Student: The target is a DUF309 domain-containing protein from Bacillales: MQERYPEQYLQFLKKFNQREFYDCHDLLEDIWMEQKTNKFLQGLLQMAVGLYHLECGNIKGARWMFTNAHKYLRAYSPQYWDLSVDEVLSYLEKCLQALPSSEKIPYDEVEKLDFPYQTFQLITEGNTDEGQ

The starting antibody Fv has heavy (HC) and light (LC) chains, each numbered sequentially: VH: QVQLVQSGAEVKKPGSSVKVSCKASGGSISYDAIHWVRQAPGQGLEWMGGIEVYLGVIDYNQRFKGRVTITADESTSTAYMELSSLRSEDTAVYYCARESPDPDMPGVLDYWGQGTLVTVSS VL: DIVMTQTPLSLSVTPGQPASISCRSSQSIMDIFRQTYLHWYLQKPGQSPQLLIYFVSNRFSGVPDRFSGSGSGTDFTLKISRVEAEDVGVYYCMQSYGFTLTFGQGTKLEIK

Here is the predicted structure of the unmutated complex.
Amino acid sequence: MQERYPEQYLQFLKKFNQREFYDCHDLLEDIWMEQKTNKFLQGLLQMAVGLYHLECGNIKGARWMFTNAHKYLRAYSPQYWDLSVDEVLSYLEKCLQALPSSEKIPYDEVEKLDFPYQTFQLITEGNTDEGQ
Amino acid sequence: QVQLVQSGAEVKKPGSSVKVSCKASGGSISYDAIHWVRQAPGQGLEWMGGIEVYLGVIDYNQRFKGRVTITADESTSTAYMELSSLRSEDTAVYYCARESPDPDMPGVLDYWGQGTLVTVSS
Amino acid sequence: DIVMTQTPLSLSVTPGQPASISCRSSQSIMDIFRQTYLHWYLQKPGQSPQLLIYFVSNRFSGVPDRFSGSGSGTDFTLKISRVEAEDVGVYYCMQSYGFTLTFGQGTKLEIK
């Protein structure tokens, strides 16, 4: 079926890949109206909210969001809605390893972090593995 | 049904350390979070810390930082809590509890160990 | 830390009568997905705590339907519609918001 995922999913990926994590946060009300029982979308949103918390210097909030995102998303491994979930899970693990040990840091210290950022692209039919 | 089996009661002197084990029967703890909660005689429950076993994410109650070490061994399905520099007010029953691995129940302690009495006396 | 305050701290109930226990959090324990991290536990004499209610109002598997939970904001209630002898013990509310867990002081329920 050509329309197997909601528009909010595509909007999320676009905003996430542009590092517009505040805008990903704004999609929460739309998700609640359309997909509030969808744990895959909730996990992806928690990843973005975790990055938003990091940008605000809230390390404890980021850690909690990344941990919860991992919990939700592992049920959808290895792939769901044309996204490599294993790639997302690996990224969340890198995020958790990269977080400072403190619970908070000043905003100006956030800008000095060498934090791993990553984009995600959907797997299309043109990109299917055809063997070697 | 998951069971958490803890190590036996211990009597310790002030200034020493104790390490309590918590073994899951009938399964792996790899995707579990294990929490430690203590209860002094006649008192309420106090969270000490927890570990997300697979991720290696550990959080401690700040009241205990520097004295508590929480670890896990996936190969034996066993979590550990070590409390150092023991004082008489550390006399308590120490419980391990599993945070449910159900994605509908994050942060919910669904099964508890039987408790381990640690007595600290001179 | 989020402080959980229970009232009453002790309750004596005639068998078959209802009981009600209040729990208040010092701040919101609801996340941005509107999940409220408030749970109730019973510790029977000589036993480990056991889960009764999770996320305010959900009964855990095997918990009798005479137990119900409710609340909103920072104000939560556990109700037992008809107290039985097996309900004796100490009841704790607990919050698990933000990876930090705190318990209320406990409410001791006795049969008179």
């Amino acid at each position: 079926m050509q329309e197997r995922y909601p528009e909010q999913y595509l909007q999320f990926l676009k905003k996430f890949n542009q590092r517009e994590f505040y805008d990903c946060h704004d999609l929460l009300e739309d998700i609640w109206m359309e997909q509030k029982t969808n744990k895959f979308l909730q996990g992806l949103l928690q990843m973005a909210v975790g990055l938003y918390h990091l940008e605000c210097g809230n390390i404890k909030g980021a850690r909690w969001m990344f941990t919860n995102a991992h919990k939700y998303l592992r049920a959808y491994s290895p792939q769901y809605w044309d996204l490599s979930v294993d790639e997302v899970l690996s990224y969340l693990e890198k995020c958790l390893q990269a977080l400072p040990s403190s619970e908070k840091i000043p905003y100006d210290e956030v800008e000095k972090l060498d934090f791993p950022y990553q984009t995600f692209q959907l797997i299309t039919e043109g990109n299917t593995d055809e063997g070697q | 049904q998951v069971q958490l089996v803890q190590s036996g009661a211990e009597v310790k002197k002030p200034g020493s350390s104790v390490k309590v084990s918590c073994k899951a029967s009938g399964g792996s703890i790899s995707y579990d979070a294990i929490h430690w909660v203590r209860q002094a005689p006649g008192q309420g429950l106090e969270w000490m810390g927890g570990i997300e076993v697979y991720l290696g994410v550990i959080d401690y109650n700040q009241r205990f930082k520097g004295r508590v070490t929480i670890t896990a061994d996936e190969s034996t399905s066993t979590a550990y809590m070590e409390l150092s520099s023991l004082r008489s007010e550390d006399t308590a029953v120490y419980y391990c509890a599993r945070e449910s691995p159900d994605p509908d129940m994050p942060g919910v302690l669904d099964y508890w160990g039987q408790g381990t009495l640690v007595t600290v006396s001179s | 830390d989020i402080v959980m305050t229970q009232t009453p701290l002790s309750l004596s109930v005639t068998p078959g009568q209802p009981a009600s226990i209040s729990c208040r959090s010092s701040q919101s324990i609801m996340d941005i997905f509107r999940q409220t991290y408030l749970h109730w536990y019973l510790q029977k004499p000589g036993q480990s705590p056991q889960l009764l209610i999770y996320f305010v109002s959900n009964r855990f598997s095997g918990v009798p339907d005479r137990f119900s939970g409710s609340g909103s904001g920072t104000d939560f209630t556990l109700k037992i519609s008809r107290v039985e002898a097996e309900d004796v013990g100490v009841y704790y509310c607990m919050q698990s918001y933000g990876f930090t867990l705190t318990f209320g002081q406990g409410t001791k329920l006795e049969i008179k």

Tutor: All structures and binding changes here are computed predictions, unconfirmed by measurement.

Student: What does LC Phe99Tyr do?

Tutor: It brings a large predicted loss. In CDR-L3, the phenylalanine rests against target Trp64, whereas the tyrosine variant cannot be placed reliably on the target. The added hydroxyl may be costly to bury there.

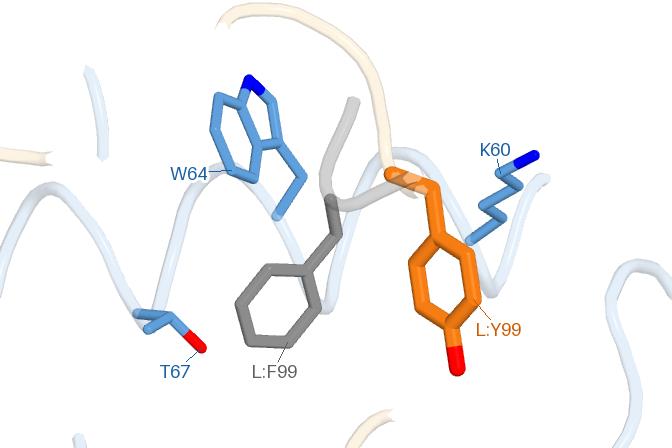
LC Phe99Tyr near target Lys60, Trp64 and Thr67, with the old side chain gray, the new one orange and target residues blue. In every panel, a dashed line is a polar contact in that particular model; the text goes by what most predictions agree on, which may be fewer bonds.

Student: And next door, LC Thr100Ser?

Tutor: Computed binding goes down. Threonine hydrogen-bonds to target Lys60, while serine, a methyl group smaller, only grazes target Trp64. Other contacts shift too, with LC Tyr37 leaving Trp64, so the lost bond need not be the cause.

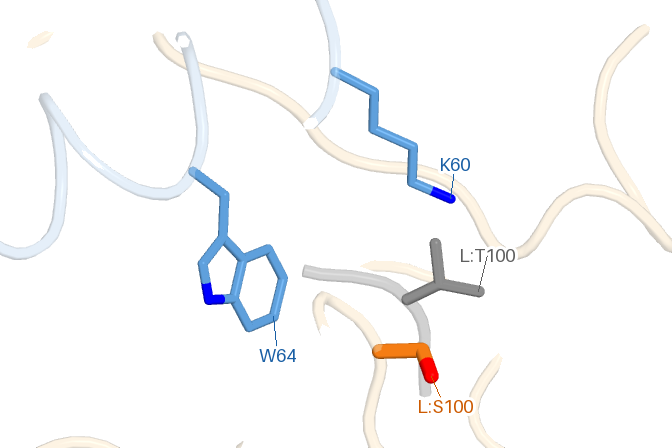
LC Thr100Ser with target Lys60 and Trp64.

Student: What about HC Ser30Lys + Ser100Gly?

Tutor: The pair is expected to enhance affinity and becomes the working design. HC position 30, in CDR-H1, has no lasting target contact before or after. In CDR-H3, the serine has none either, and glycine just brushes target Lys71. The contacts don't explain the gain, and neither edit can be credited alone.

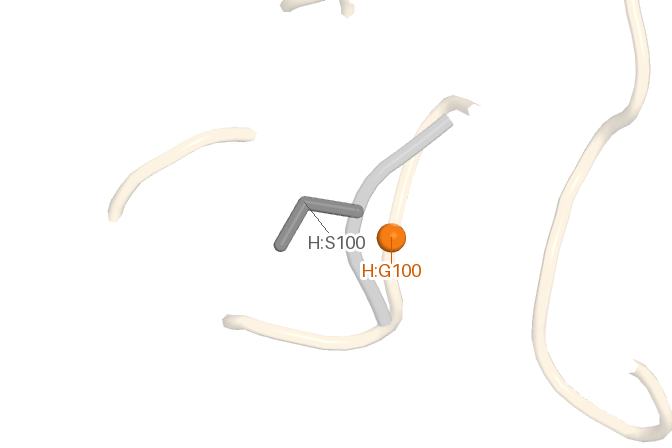
HC Ser100Gly, with no target residue close enough to draw.

Student: How does HC Glu99Tyr + LC Ile32Arg fare?

Tutor: It underperforms badly in silico, and no dependable binding arrangement emerges. The CDR-H3 glutamate forms a salt bridge with target Lys71, and the CDR-L1 isoleucine sits against target His25 and Val49. Removing a charge partner, putting a charge on a largely nonpolar patch, or both could be responsible.

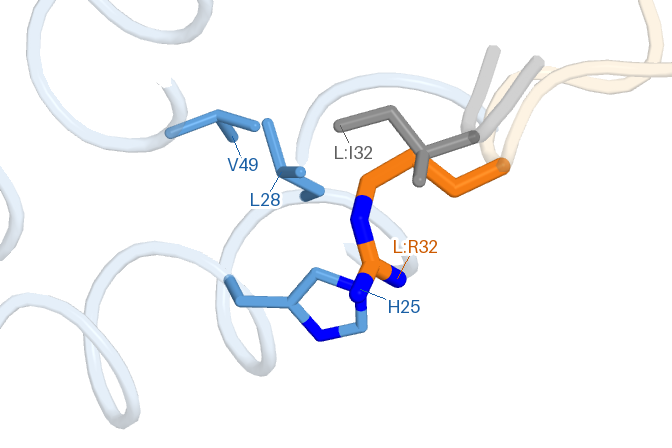
LC Ile32Arg laid onto the earlier design's pose, with target His25, Leu28 and Val49.

Student: What happens with LC Gln35Asn?

Tutor: It is predicted to be harmful. This CDR-L1 glutamine has no stable target contact, and the shorter asparagine only skims target Lys39, Gln42 and Tyr72. The cost may be indirect: among other changes, HC Asp104 loses its salt bridge to target Lys39, and LC Phe33 leaves target Trp32.

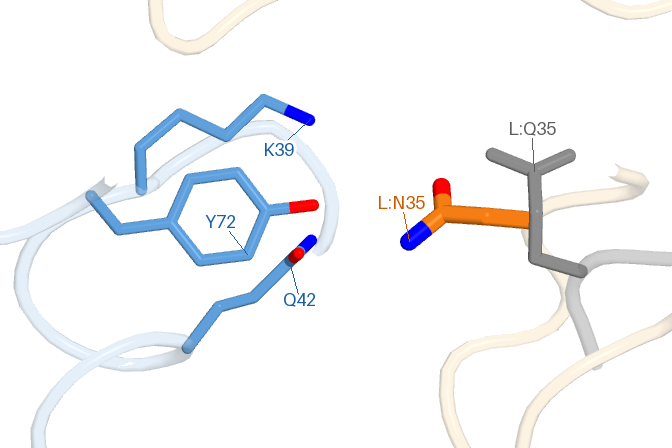
LC Gln35Asn with target Lys39, Gln42 and Tyr72.

Student: And LC Thr100Asp?

Tutor: Computed binding stays about level, so the working design keeps threonine. Aspartate gives up the hydrogen bond to target Lys60 without finding another steady partner, which suggests that the bond is dispensable.

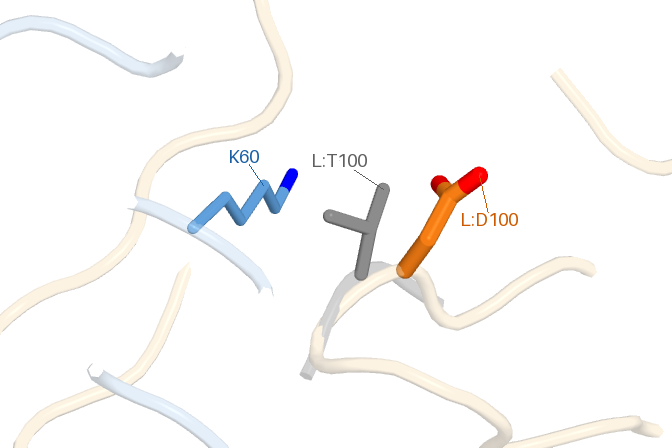
LC Thr100Asp with target Lys60.

Student: What does LC Phe99Leu do?

Tutor: It is predicted to be harmless, but is not carried forward. Leucine keeps the contact with target Trp64 and adds target Lys60 and Arg63, while the LC Gly98 backbone hydrogen-bonds to Trp64. Given the tyrosine result, nonpolar character seems to matter more here than an aromatic ring.

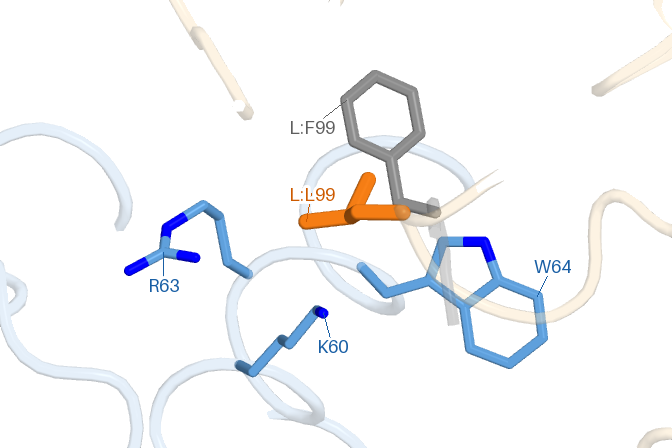
LC Phe99Leu with target Lys60, Arg63 and Trp64.

Student: How about HC Pro101Asp?

Tutor: That gives a predicted gain and joins the working design. The CDR-H3 proline hardly reaches target Lys71, whereas aspartate forms a salt bridge with target Arg74, and the HC Gly100 backbone now hydrogen-bonds to Lys71. An acid plausibly suits this basic stretch of helix enough to outweigh lost packing against target His25 and His70.

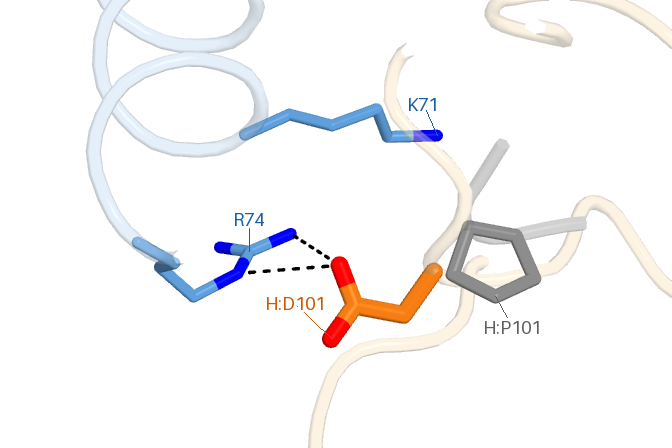
HC Pro101Asp with target Lys71 and Arg74.

Student: What comes of HC Tyr54Asn + LC Tyr37Val?

Tutor: This variant is expected to reduce affinity. HC Tyr54, in CDR-H2, lies against target Glu93 and hydrogen-bonds to it, while asparagine merely brushes target His70. LC Tyr37, in CDR-L1, leans on target Trp64, while valine makes no lasting contact. Both replacements may be too short, though their effects cannot be separated.

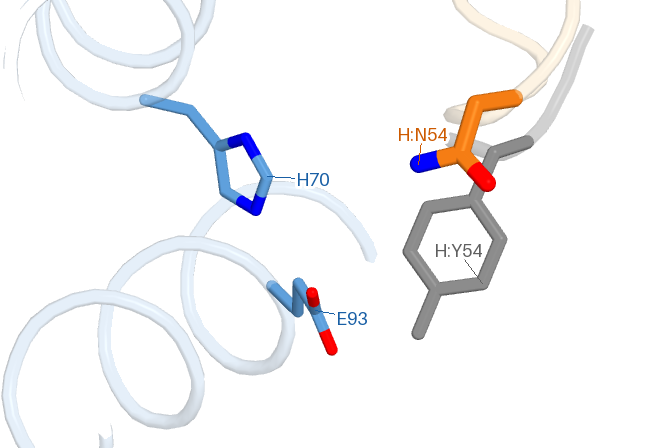
HC Tyr54Asn with target His70 and Glu93.

Student: And LC Phe33Arg?

Tutor: Computed binding goes down sharply. This CDR-L1 ring nestles against Gln42, Leu45 and Gln46 on a target helix. Arginine instead lies against target Trp32 and hydrogen-bonds to target Tyr72. A flexible, charged side chain apparently cannot replace the ring's broad nonpolar face.

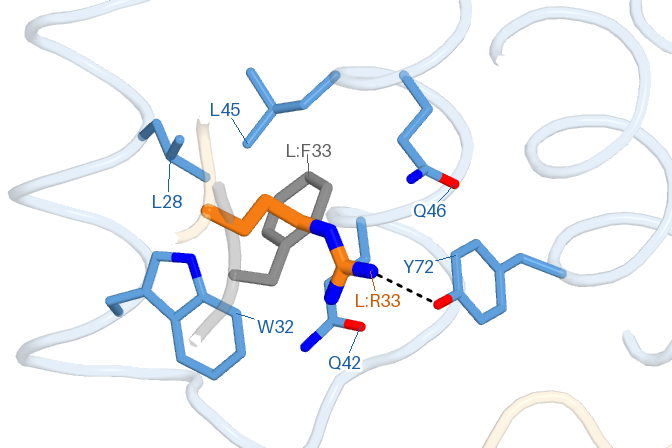
LC Phe33Arg with target Leu28, Trp32, Gln42, Leu45, Gln46 and Tyr72.

Student: What about LC Ile32Met?

Tutor: It roughly ties in silico, so isoleucine stays. Methionine retains the contact with target Val49 and also reaches target His25. Either hydrophobic side chain seems adequate, and the extra contact brings no predicted benefit.

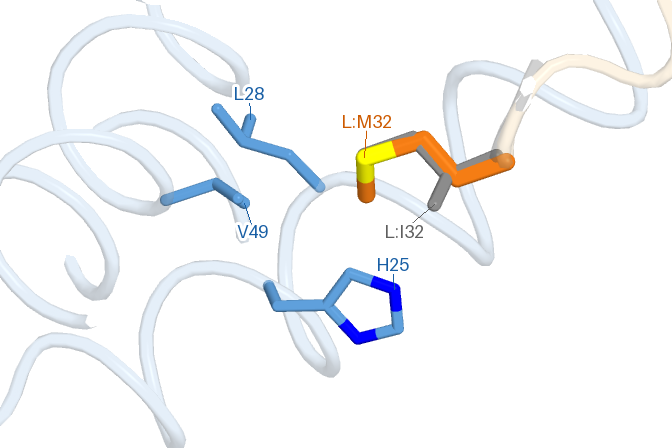
LC Ile32Met with target His25, Leu28 and Val49.

Student: How does HC Pro106Thr compare?

Tutor: It outperforms the working design in silico and takes its place. The CDR-H3 proline presses against target Tyr72, while threonine only skims target Asn68, Lys71 and Tyr72. Elsewhere, HC Tyr54 regains target His70 and HC Pro103 settles against target Lys71. Removing a rigid proline may let the loop seat better.

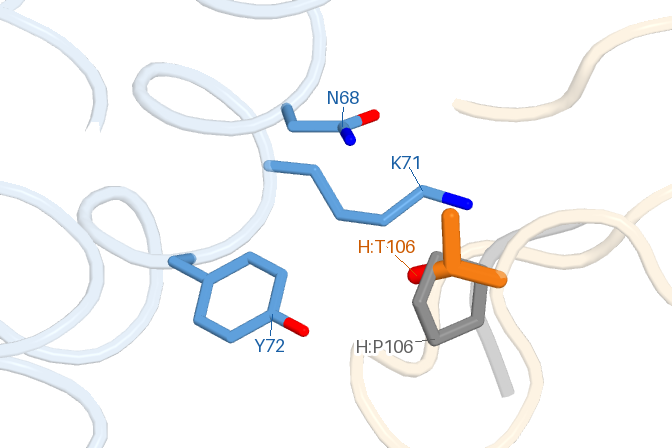
HC Pro106Thr with target Asn68, Lys71 and Tyr72.

Student: What happens with LC Arg34Leu + Thr100Leu?

Tutor: Predicted affinity is essentially unchanged, and neither edit is kept. In CDR-L1, LC position 34 trades glancing contact with target Trp32 and Met33 for equally faint contact with target Lys36. LC Leu100 loses the hydrogen bond to target Lys60, again suggesting that it contributes little.

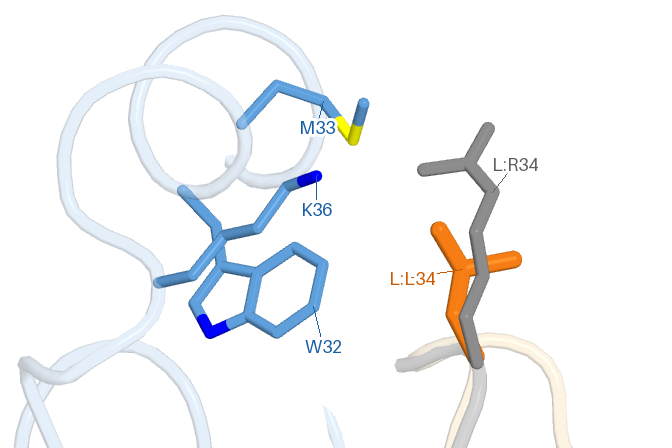
LC Arg34Leu with target Trp32, Met33 and Lys36.

Student: And LC Tyr97Ile?

Tutor: There is no clear predicted gain or loss, so tyrosine remains. Both side chains meet target Trp64 from CDR-L3, suggesting that nonpolar bulk suffices without the ring or its hydroxyl.

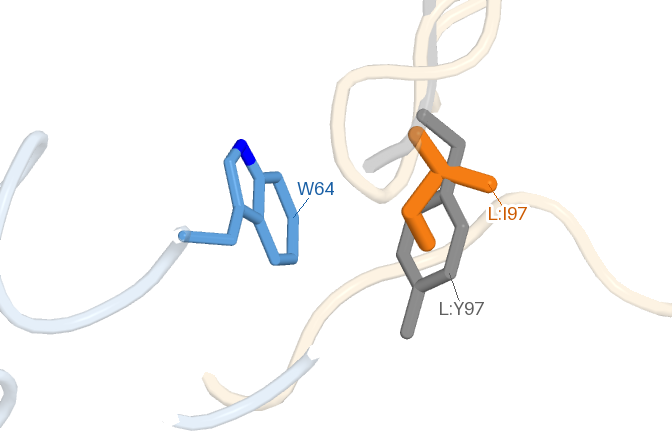
LC Tyr97Ile with target Trp64.

Student: What does LC Tyr97Leu + Phe99Leu do?

Tutor: The pair is predicted to be harmless, and the working design stands. Both leucines preserve contact with target Trp64, and LC Leu99 again adds target Lys60 and Arg63. Aliphatic side chains appear able to replace both rings at once.

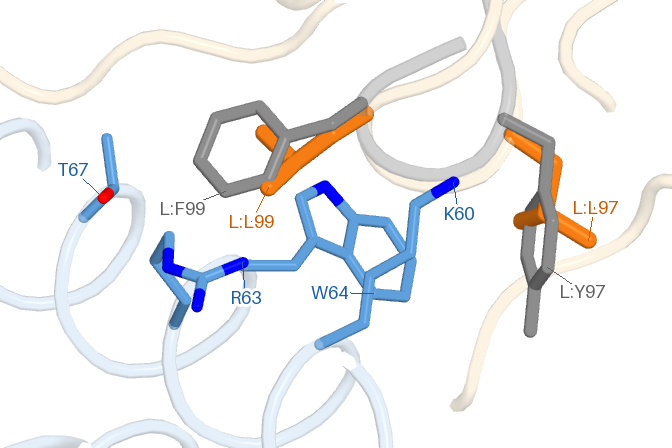
LC Tyr97Leu + Phe99Leu with target Lys60, Arg63, Trp64 and Thr67.

Student: Which design ranks highest overall?

Tutor: The one carrying HC Ser30Lys + Ser100Gly + Pro101Asp + Pro106Thr, with a large predicted gain over the start and a confidently modelled interface.

Its sequence is: VH: QVQLVQSGAEVKKPGSSVKVSCKASGGSIKYDAIHWVRQAPGQGLEWMGGIEVYLGVIDYNQRFKGRVTITADESTSTAYMELSSLRSEDTAVYYCAREGDDPDMTGVLDYWGQGTLVTVSS VL: DIVMTQTPLSLSVTPGQPASISCRSSQSIMDIFRQTYLHWYLQKPGQSPQLLIYFVSNRFSGVPDRFSGSGSGTDFTLKISRVEAEDVGVYYCMQSYGFTLTFGQGTKLEIK

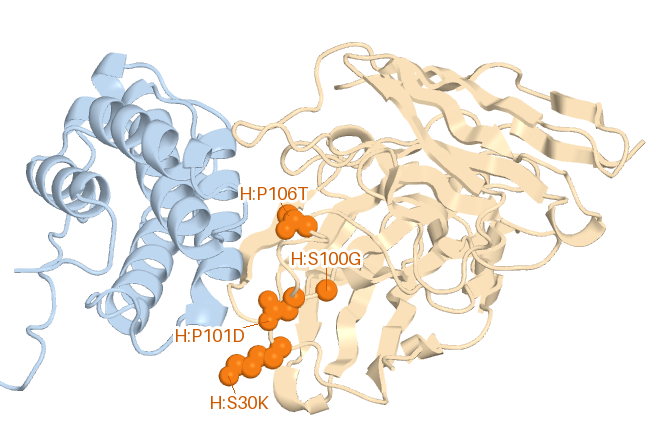
The whole final complex, with the target pale blue, the binder pale orange and side chains that differ from the start as orange spheres.

Student: So what does this target want from a binder?

Tutor: The predictions favor an acidic CDR-H3 facing the target's basic residues: HC Glu99 with Lys71, HC Asp101 with Arg74, and HC Asp104 with Lys39. They also favor threonine over proline at HC position 106, perhaps for loop fit.

Around those charges, they favor nonpolar packing. LC Phe33 covers target Gln42, Leu45 and Gln46, with isoleucine or methionine beside it at LC position 32. LC positions 37, 97 and 99 surround target Trp64, with 97 accepting tyrosine, isoleucine or leucine, and 99 phenylalanine or leucine. HC Tyr54 spans target His70 and Glu93, while HC Leu55 and Val57, which no variant changes, rest against target Leu96.

The predictions argue against LC Arg33 and LC Tyr99 strongly, and against LC Asn35 and LC Ser100 as well, so even conservative edits can be costly. They also disfavor HC Glu99Tyr + LC Ile32Arg and HC Tyr54Asn + LC Tyr37Val, though each is judged only as a pair.